# Editing an antibody Fv against TnpV

Target, the TnpV protein of Eubacteriales: MSYLITYTNVNGYLIPNLTFKSGEQMEQLGKYGFLRRDYLKNHKNSLYQVMLLQDTIGGHLLEVDKVARAREEVILKQLEEKEPLSDKEADQMAWVRAANQHRAIAEEIILRELL

Starting Fv, with heavy (HC) and light (LC) chains each numbered sequentially: VH: QVQLVQSGAEVKKPGSSVKVSCKASGGTFSNFDLSWVRQAPGQGLEWMGGIIPAIDVANYAQKFQGRVTITADESTSTAYMELSSLRSEDTAVYYCARHSLGAGLALAIWGQGTMVTVSS VL: DIQMTQSPSTLSASVGDRVTITCRASRDISSYLAWYQQKPGKAPKLLIYLTKKLQSGVPSRFSGSGSGTEFTLTISSLQPDDFATYYCQQVDDSPPTTFGGGTKVEIK

Here is the predicted structure of the unmutated complex.
Amino acid sequence: MSYLITYTNVNGYLIPNLTFKSGEQMEQLGKYGFLRRDYLKNHKNSLYQVMLLQDTIGGHLLEVDKVARAREEVILKQLEEKEPLSDKEADQMAWVRAANQHRAIAEEIILRELL
Amino acid sequence: QVQLVQSGAEVKKPGSSVKVSCKASGGTFSNFDLSWVRQAPGQGLEWMGGIIPAIDVANYAQKFQGRVTITADESTSTAYMELSSLRSEDTAVYYCARHSLGAGLALAIWGQGTMVTVSS
Amino acid sequence: DIQMTQSPSTLSASVGDRVTITCRASRDISSYLAWYQQKPGKAPKLLIYLTKKLQSGVPSRFSGSGSGTEFTLTISSLQPDDFATYYCQQVDDSPPTTFGGGTKVEIK
Repeated sequence: MSYLITYTNVNGYLIPNLTFKSGEQMEQLGKYGFLRRDYLKNHKNSLYQVMLLQDTIGGHLLEVDKVARAREEVILKQLEEKEPLSDKEADQMAWVRAANQHRAIAEEIILRELL
Repeated sequence: QVQLVQSGAEVKKPGSSVKVSCKASGGTFSNFDLSWVRQAPGQGLEWMGGIIPAIDVANYAQKFQGRVTITADESTSTAYMELSSLRSEDTAVYYCARHSLGAGLALAIWGQGTMVTVSS
Repeated sequence: DIQMTQSPSTLSASVGDRVTITCRASRDISSYLAWYQQKPGKAPKLLIYLTKKLQSGVPSRFSGSGSGTEFTLTISSLQPDDFATYYCQQVDDSPPTTFGGGTKVEIK
């Protein structure tokens, strides 16, 4: 990840503004954080560039990623209450198929909200 | 920009039902959680319930359980809230509002509100 | 259900005053707290989400703080446009969600 270096005047001296914080935060992103970044980069590029220069992009993406994963868990819980998964011990493949279907549904909902 | 447009004001008699609609325009409806919030005259905001339209799962505040039904029609981008067995205490403005992931699941977009008056 | 206790219920202030409104949750809600402004005859407007993040278009004189069970909305220098009723809302762990009772900020 390359970063733009800007400078801040502090008591008459120009001090470089390092963007290491956003770089480190971006390394911690899950799938939803990366998808949000790609959305901003491709569809809101001016905003993305401003946030990159201000070193606020990493914090934003981690926050979105955290909230998206929390939301995914809620949707999965609601799906299971509506359509309970089968007993895993009784039929492991049926359980896996149903669980994967629920996860795919939840992911689709989250992705549409990110975009 | 997504906008939420609600049905018009209604005057109802006690014991009847009201069904308020909330139509999303300028965007897709199916990927948003939607809440219904009411406000009696001079009173605060009261969450009634909500729906995840994509999976057709509704949840209700305990106070309204059994009297409120929230549904959504993805094909028309419209949600509905039906409140039955109306009483004078149900006189209020009823809002639909959309949760937003980019706003930490807060209610970022609100409908204009629907006044429901219950009087004999 | 998580109960939200908001104080004060009414606050009289003058233009230029620093205004502080408090919201207390009956349980730890982490940072999942939003603030809304509502003027008579209008729908509420989101001001702050995730305790301290300003919604687009909200003036920087608005700020939020807190975590867990205690939260504060602050208006650093009250303006004429800020006379309104303010509500907090918890959005932790999905339904149910609840609002505080509101704080009406009035002209002194």

All structures and binding effects described here are computed, not measured.

## CDR-L1 and target Lys66

The first mutant carries LC Y32F, and it is predicted to be a far tighter binder than its parent, the starting design. LC Tyr32 only grazes target Lys66, Val67 and Ala70, whereas phenylalanine rests firmly against them. Losing the hydroxyl probably lets the ring settle onto a helical surface that is largely nonpolar, including the hydrocarbon stem of the lysine. Next door, LC Ser31 gains a hydrogen bond to target Lys66. This mutant becomes the parent.

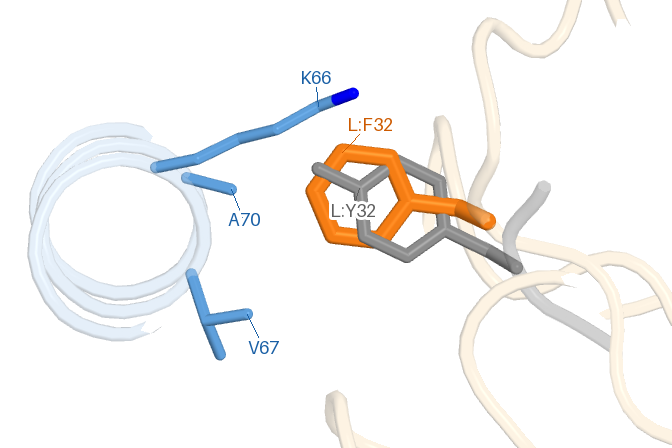
LC Y32F, with the old side chain in gray, the new one in orange, and target Lys66, Val67 and Ala70 in blue. The close-ups each come from a single predicted structure, whose polar contacts are dashed; a bond that most other predictions lack is treated as absent in the text.

## CDR-H1 and CDR-H2

The HC I55R edit sharply decreases predicted affinity. In the parent, HC Ile55 lies against target Leu79 and makes a backbone hydrogen bond to target Lys82. The mutant cannot be placed reliably on the target, so its contacts are unknown, but a long, charged arginine is plausibly a poor match for this hydrophobic spot. The edit is dropped.

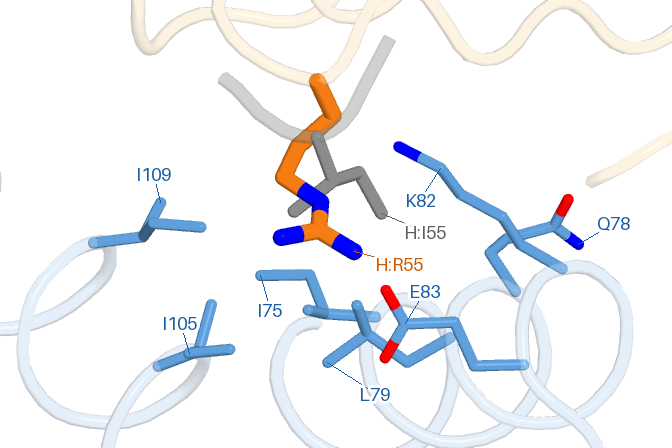
HC I55R, overlaid on the parent's pose, with target Ile75, Gln78, Leu79, Lys82, Glu83, Ile105 and Ile109.

Set against the parent, HC D33S/V57T is expected to bind far more weakly. Serine removes the charge behind the salt bridge from HC Asp33 to target Arg71, while threonine adds a hydroxyl where HC Val57 leans on target Gln78 and Lys82. No dependable binding geometry emerges. The lost charge pair is a reasonable suspect, but this mutant cannot separate the two edits, and neither is kept.

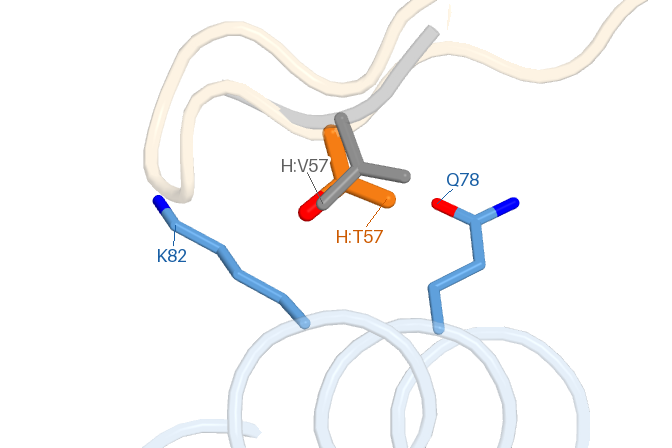
HC V57T, with target Gln78 and Lys82.

Next comes HC S30D, which is modelled as about as tight a binder as the parent. HC Ser30 has no lasting contact with the target, and aspartate only brushes target Arg112, without forming a salt bridge. Elsewhere, HC Ile52 meets target Gln78 and LC Asp93 forms a salt bridge with target Lys77, yet these additions bring no clear benefit. The parent stays.

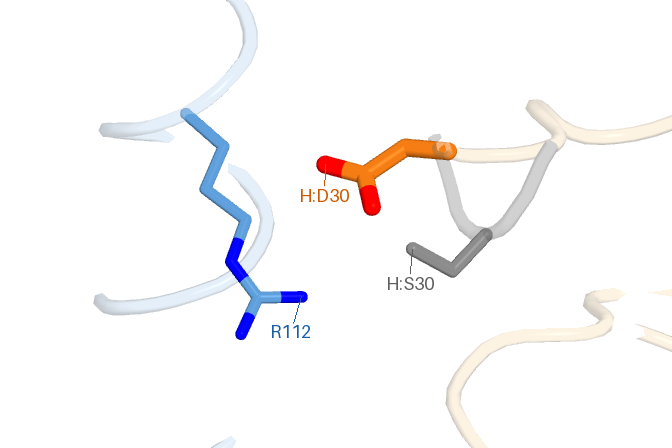
HC S30D, with target Arg112.

At the same position, HC S30A leaves computed affinity essentially unaltered. Like serine, alanine does not engage the target, which suggests that the hydroxyl is dispensable. The contact between HC Ile52 and target Gln78 appears again, with no evident payoff, and serine is retained.

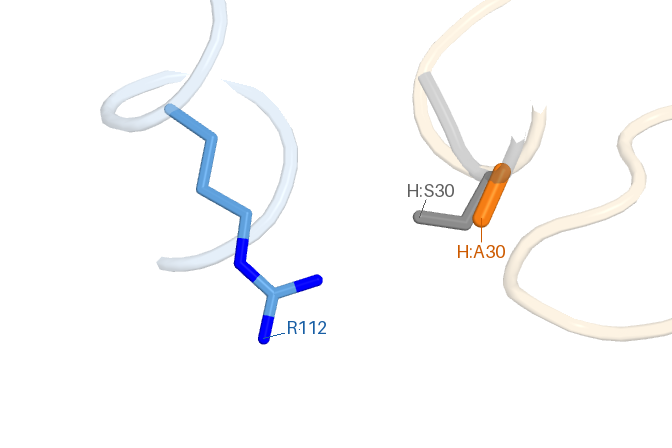
HC S30A, with target Arg112.

Compared side by side, HC N31D and the parent are predicted to bind about equally. HC Asn31 rests against target Arg112, so an acid might seem a natural partner. In this model, however, the aspartate gives up that packing and just skims target Glu113, another acid. The added charge apparently finds no use, and the edit is left behind.

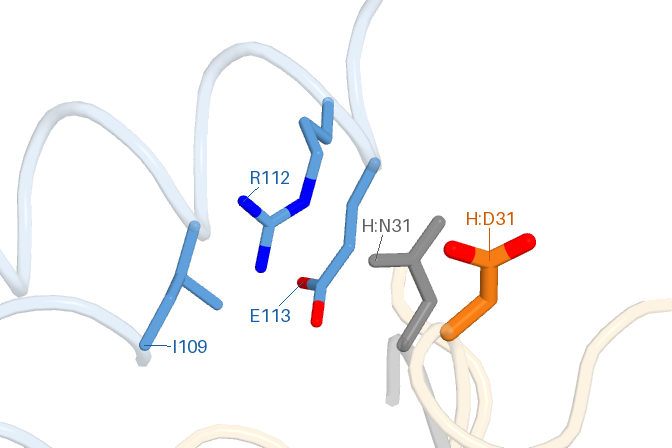
HC N31D, with target Ile109, Arg112 and Glu113.

With HC D33F, the resulting Fv is predicted to be a far looser binder than the parent. Phenylalanine cannot replace the salt bridge to target Arg71, and the complex has no trustworthy arrangement. Both mutants that remove HC Asp33, one with a small polar residue and one with a large aromatic, fare very poorly, which points to a need for the carboxylate. Aspartate stays.

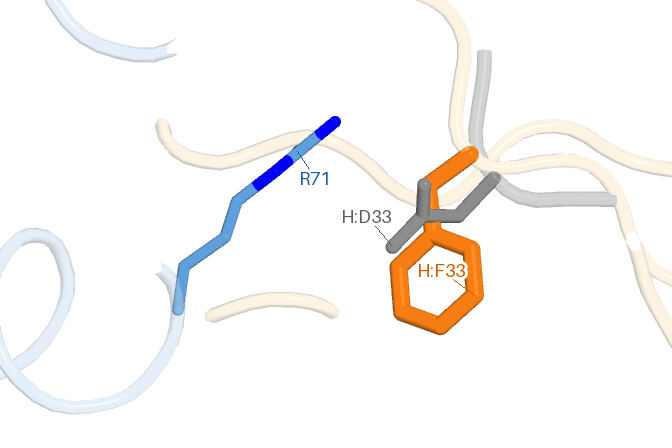
HC D33F, with target Arg71.

## CDR-H3 and its neighboring heavy-chain loops

The HC H99V edit makes no clear difference to modelled affinity. HC His99 has no persistent partner on the target, and valine makes only glancing contact with target Glu113. Nearby, HC Leu101 gains packing against target Arg71 and a backbone hydrogen bond to target Glu113. The contacts do not explain why these gains go unrewarded, and the parent is unchanged.

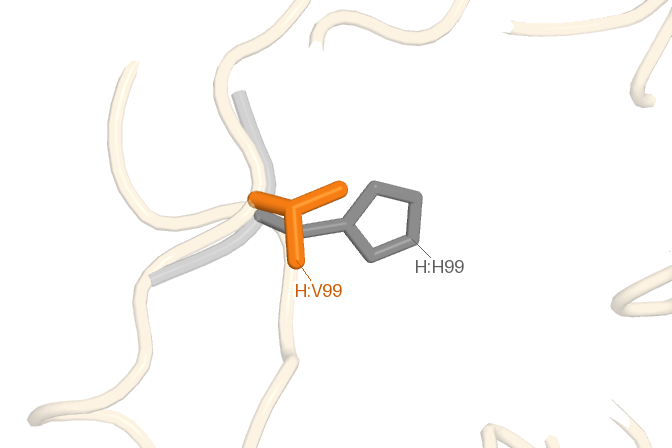
HC H99V, with no target residue near enough to be drawn.

Relative to the parent, HC N31D/I55V is computed to bind more weakly. This time HC Asp31 keeps the packing against target Arg112 and adds a salt bridge to it. HC Val55 preserves the contact with target Leu79 and the backbone hydrogen bond to target Lys82, while HC Ile52 and HC Leu101 pick up target Gln78 and Arg71, respectively. None of this accounts for a loss. Since HC N31D alone is neutral, suspicion falls on valine, which is a carbon smaller than isoleucine and may fill the site less well. Both edits are discarded.

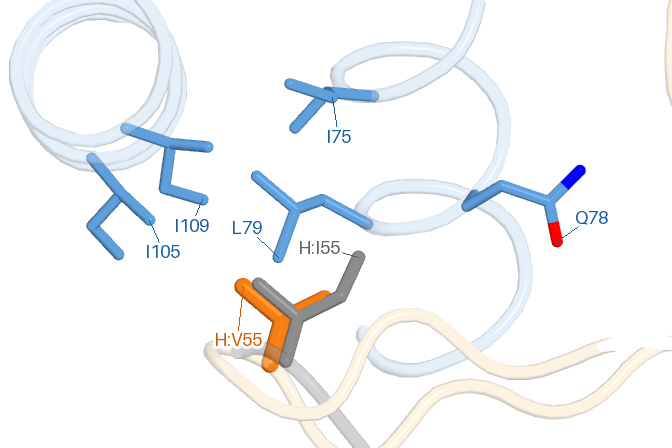
HC I55V, with target Ile75, Gln78, Leu79, Ile105 and Ile109.

The next edit is HC S30W, and it yields a looser predicted binder than the parent. Where serine stands clear of the target, tryptophan spreads over target Glu108, Ile109 and Arg112. The bulky ring may strain the loop or shield charged groups from water, though the contacts alone show no cause. Serine remains in place.

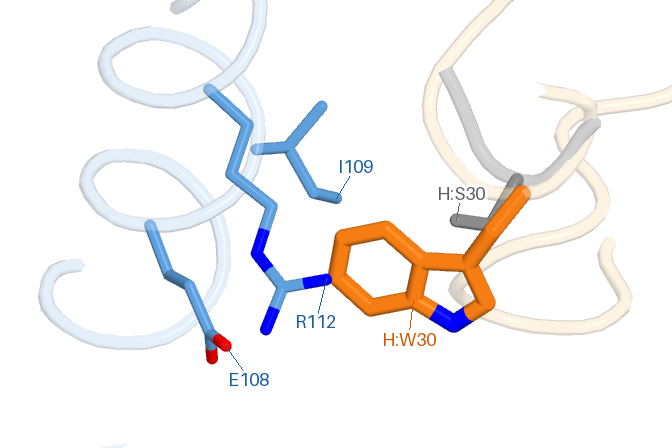
HC S30W, with target Glu108, Ile109 and Arg112.

In CDR-H2, HC V57I does not appreciably alter expected affinity. Isoleucine keeps valine's contacts with target Gln78 and Lys82 and also reaches target Leu79. The site seems to accept either branched hydrophobic residue, with little to gain from the extra carbon, so the parent keeps valine.

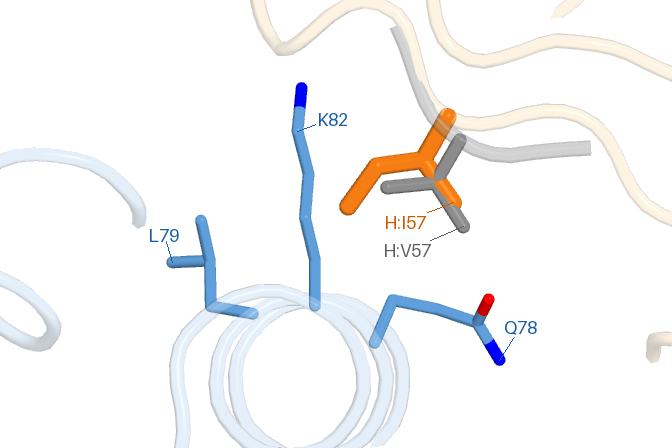
HC V57I, with target Gln78, Leu79 and Lys82.

Versus the parent, HC I55N is predicted to bind far more weakly. Asparagine is close to isoleucine in size, but it offers a polar amide in place of the hydrocarbon that meets target Leu79, and the mutant's placement on the target is uncertain. Together with the arginine and valine mutants, this suggests that HC position 55 needs both nonpolar character and enough bulk. Isoleucine is kept.

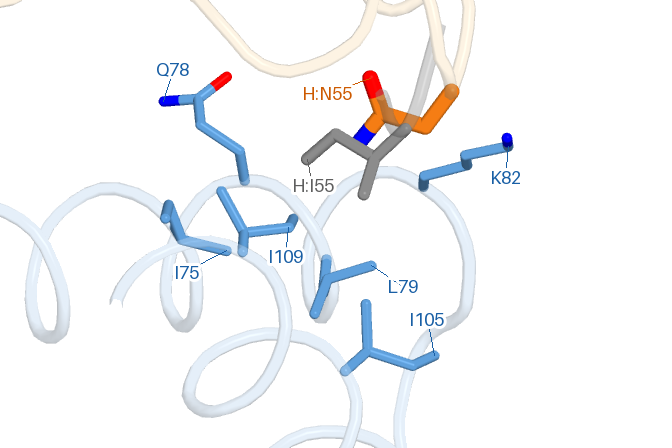
HC I55N, overlaid on the parent's pose, with target Ile75, Gln78, Leu79, Lys82, Ile105 and Ile109.

Back in CDR-H3, the edit is HC G102L, and the result is a tighter modelled binder than the parent. Glycine has no side chain and no stable hold on the target, while leucine reaches target Arg36 and lies against it. Arginine offers a hydrocarbon stem as well as a charge, so the gain probably comes from newly buried surface. This mutant becomes the parent, carrying LC Y32F with it.

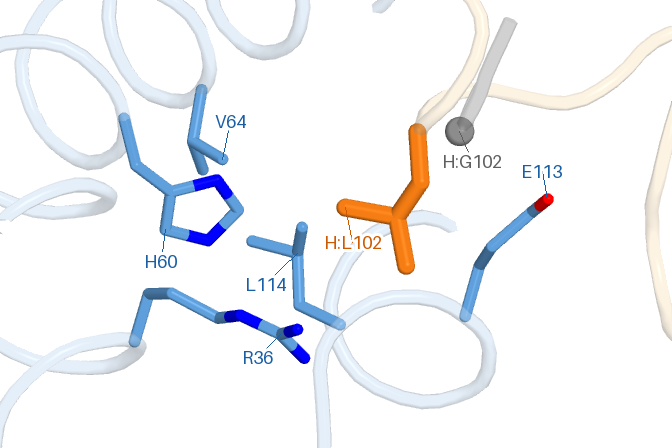
HC G102L, with target Arg36, His60, Val64, Glu113 and Leu114.

## The light-chain loops

The paired LC S30N/K53N edits increase predicted affinity. In CDR-L1, the faint contact of LC Ser30 with target Lys66 becomes a backbone hydrogen bond from LC Asn30, while LC Ser31 loses its hydrogen bond to that lysine. In CDR-L2, LC Asn53 hydrogen-bonds to target Glu63, replacing the packing and salt bridge of LC Lys53. Compact, neutral amides may suit this charged patch, but neither edit is tested alone, so the credit belongs to the pair. Both enter the parent.

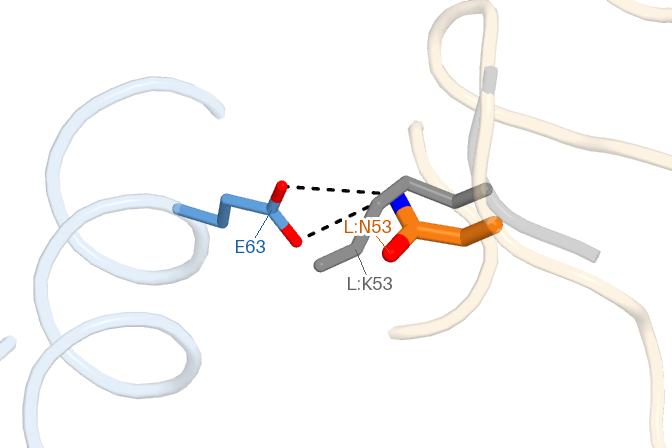
LC K53N, with target Glu63.

Against this new parent, LC S31K is expected to bind more weakly. Serine lightly touches target Lys66, whereas lysine holds no steady contact. LC Asn30 trades its backbone hydrogen bond to target Lys66 for another hydrogen bond to the same residue, and LC Phe32 loses its packing against target Ala70. Repulsion between the lysines may be shifting the loop. The edit is rejected.

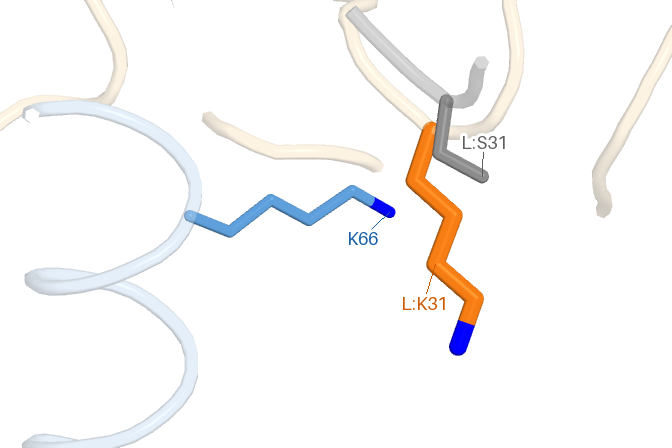
LC S31K, with target Lys66.

In CDR-L3, LC D93E gives an Fv computed to be about as tight a binder as the parent. Aspartate only grazes target Val74, and the longer glutamate finds no lasting partner. Neither acid appears to contribute much here, and the parent stands.

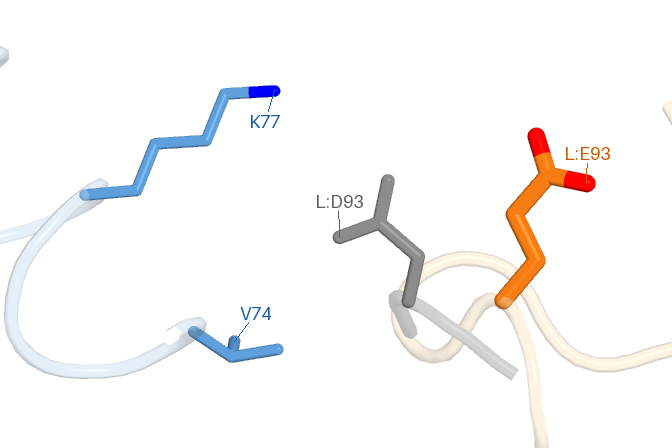
LC D93E, with target Val74 and Lys77.

## The whole interface

The best design combines HC G102L with LC S30N/Y32F/K53N. It is predicted to bind far more tightly than the starting Fv, and its interface is modelled with confidence.

Its sequence: VH: QVQLVQSGAEVKKPGSSVKVSCKASGGTFSNFDLSWVRQAPGQGLEWMGGIIPAIDVANYAQKFQGRVTITADESTSTAYMELSSLRSEDTAVYYCARHSLLAGLALAIWGQGTMVTVSS VL: DIQMTQSPSTLSASVGDRVTITCRASRDINSFLAWYQQKPGKAPKLLIYLTKNLQSGVPSRFSGSGSGTEFTLTISSLQPDDFATYYCQQVDDSPPTTFGGGTKVEIK

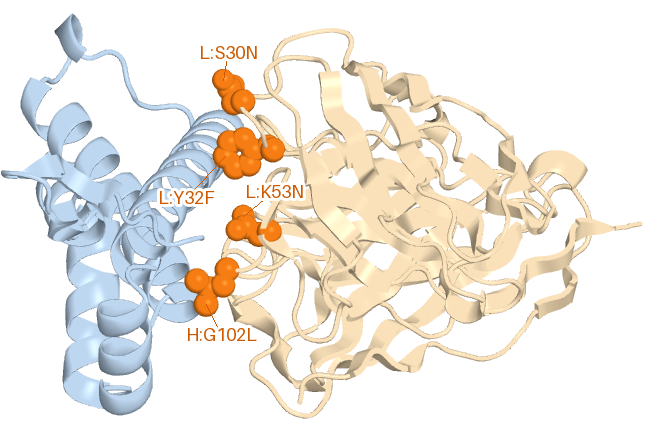
The final complex, with the target in pale blue, the Fv in pale orange and the side chains that differ from the start as orange spheres.

The predictions favor well-fitted nonpolar side chains along the TnpV helices: LC Phe32 against target Lys66, Val67 and Ala70, HC Ile55 against target Leu79, and HC Leu102 against target Arg36. They also favor keeping HC Asp33 paired with target Arg71, even though the like charge of target Glu113 lies close by. LC Asn30 and Asn53 are favored as a pair, hydrogen-bonding to target Lys66 and Glu63, and HC position 57 accepts valine or isoleucine.

Other modelled contacts come from positions that are never edited, so their importance is untested. HC Leu101 and Leu105 cover target Val67 and Arg71, with HC Leu101 extending to target Ile110, Glu113 and Leu114. HC Ala54 meets target Ile109, and HC Asn59 hydrogen-bonds to target Gln78. LC Leu50 sits against target Glu63 and Val67, and LC Lys52 forms a salt bridge with that glutamate.

The predictions argue against removing the acid at HC 33, placing polar, charged or probably smaller residues at HC 55, and introducing tryptophan at HC 30 or lysine at LC 31. Extra acids at HC 30 or 31 bring no predicted gain. Overall, they favor snug hydrophobic packing around a preserved salt bridge to target Arg71.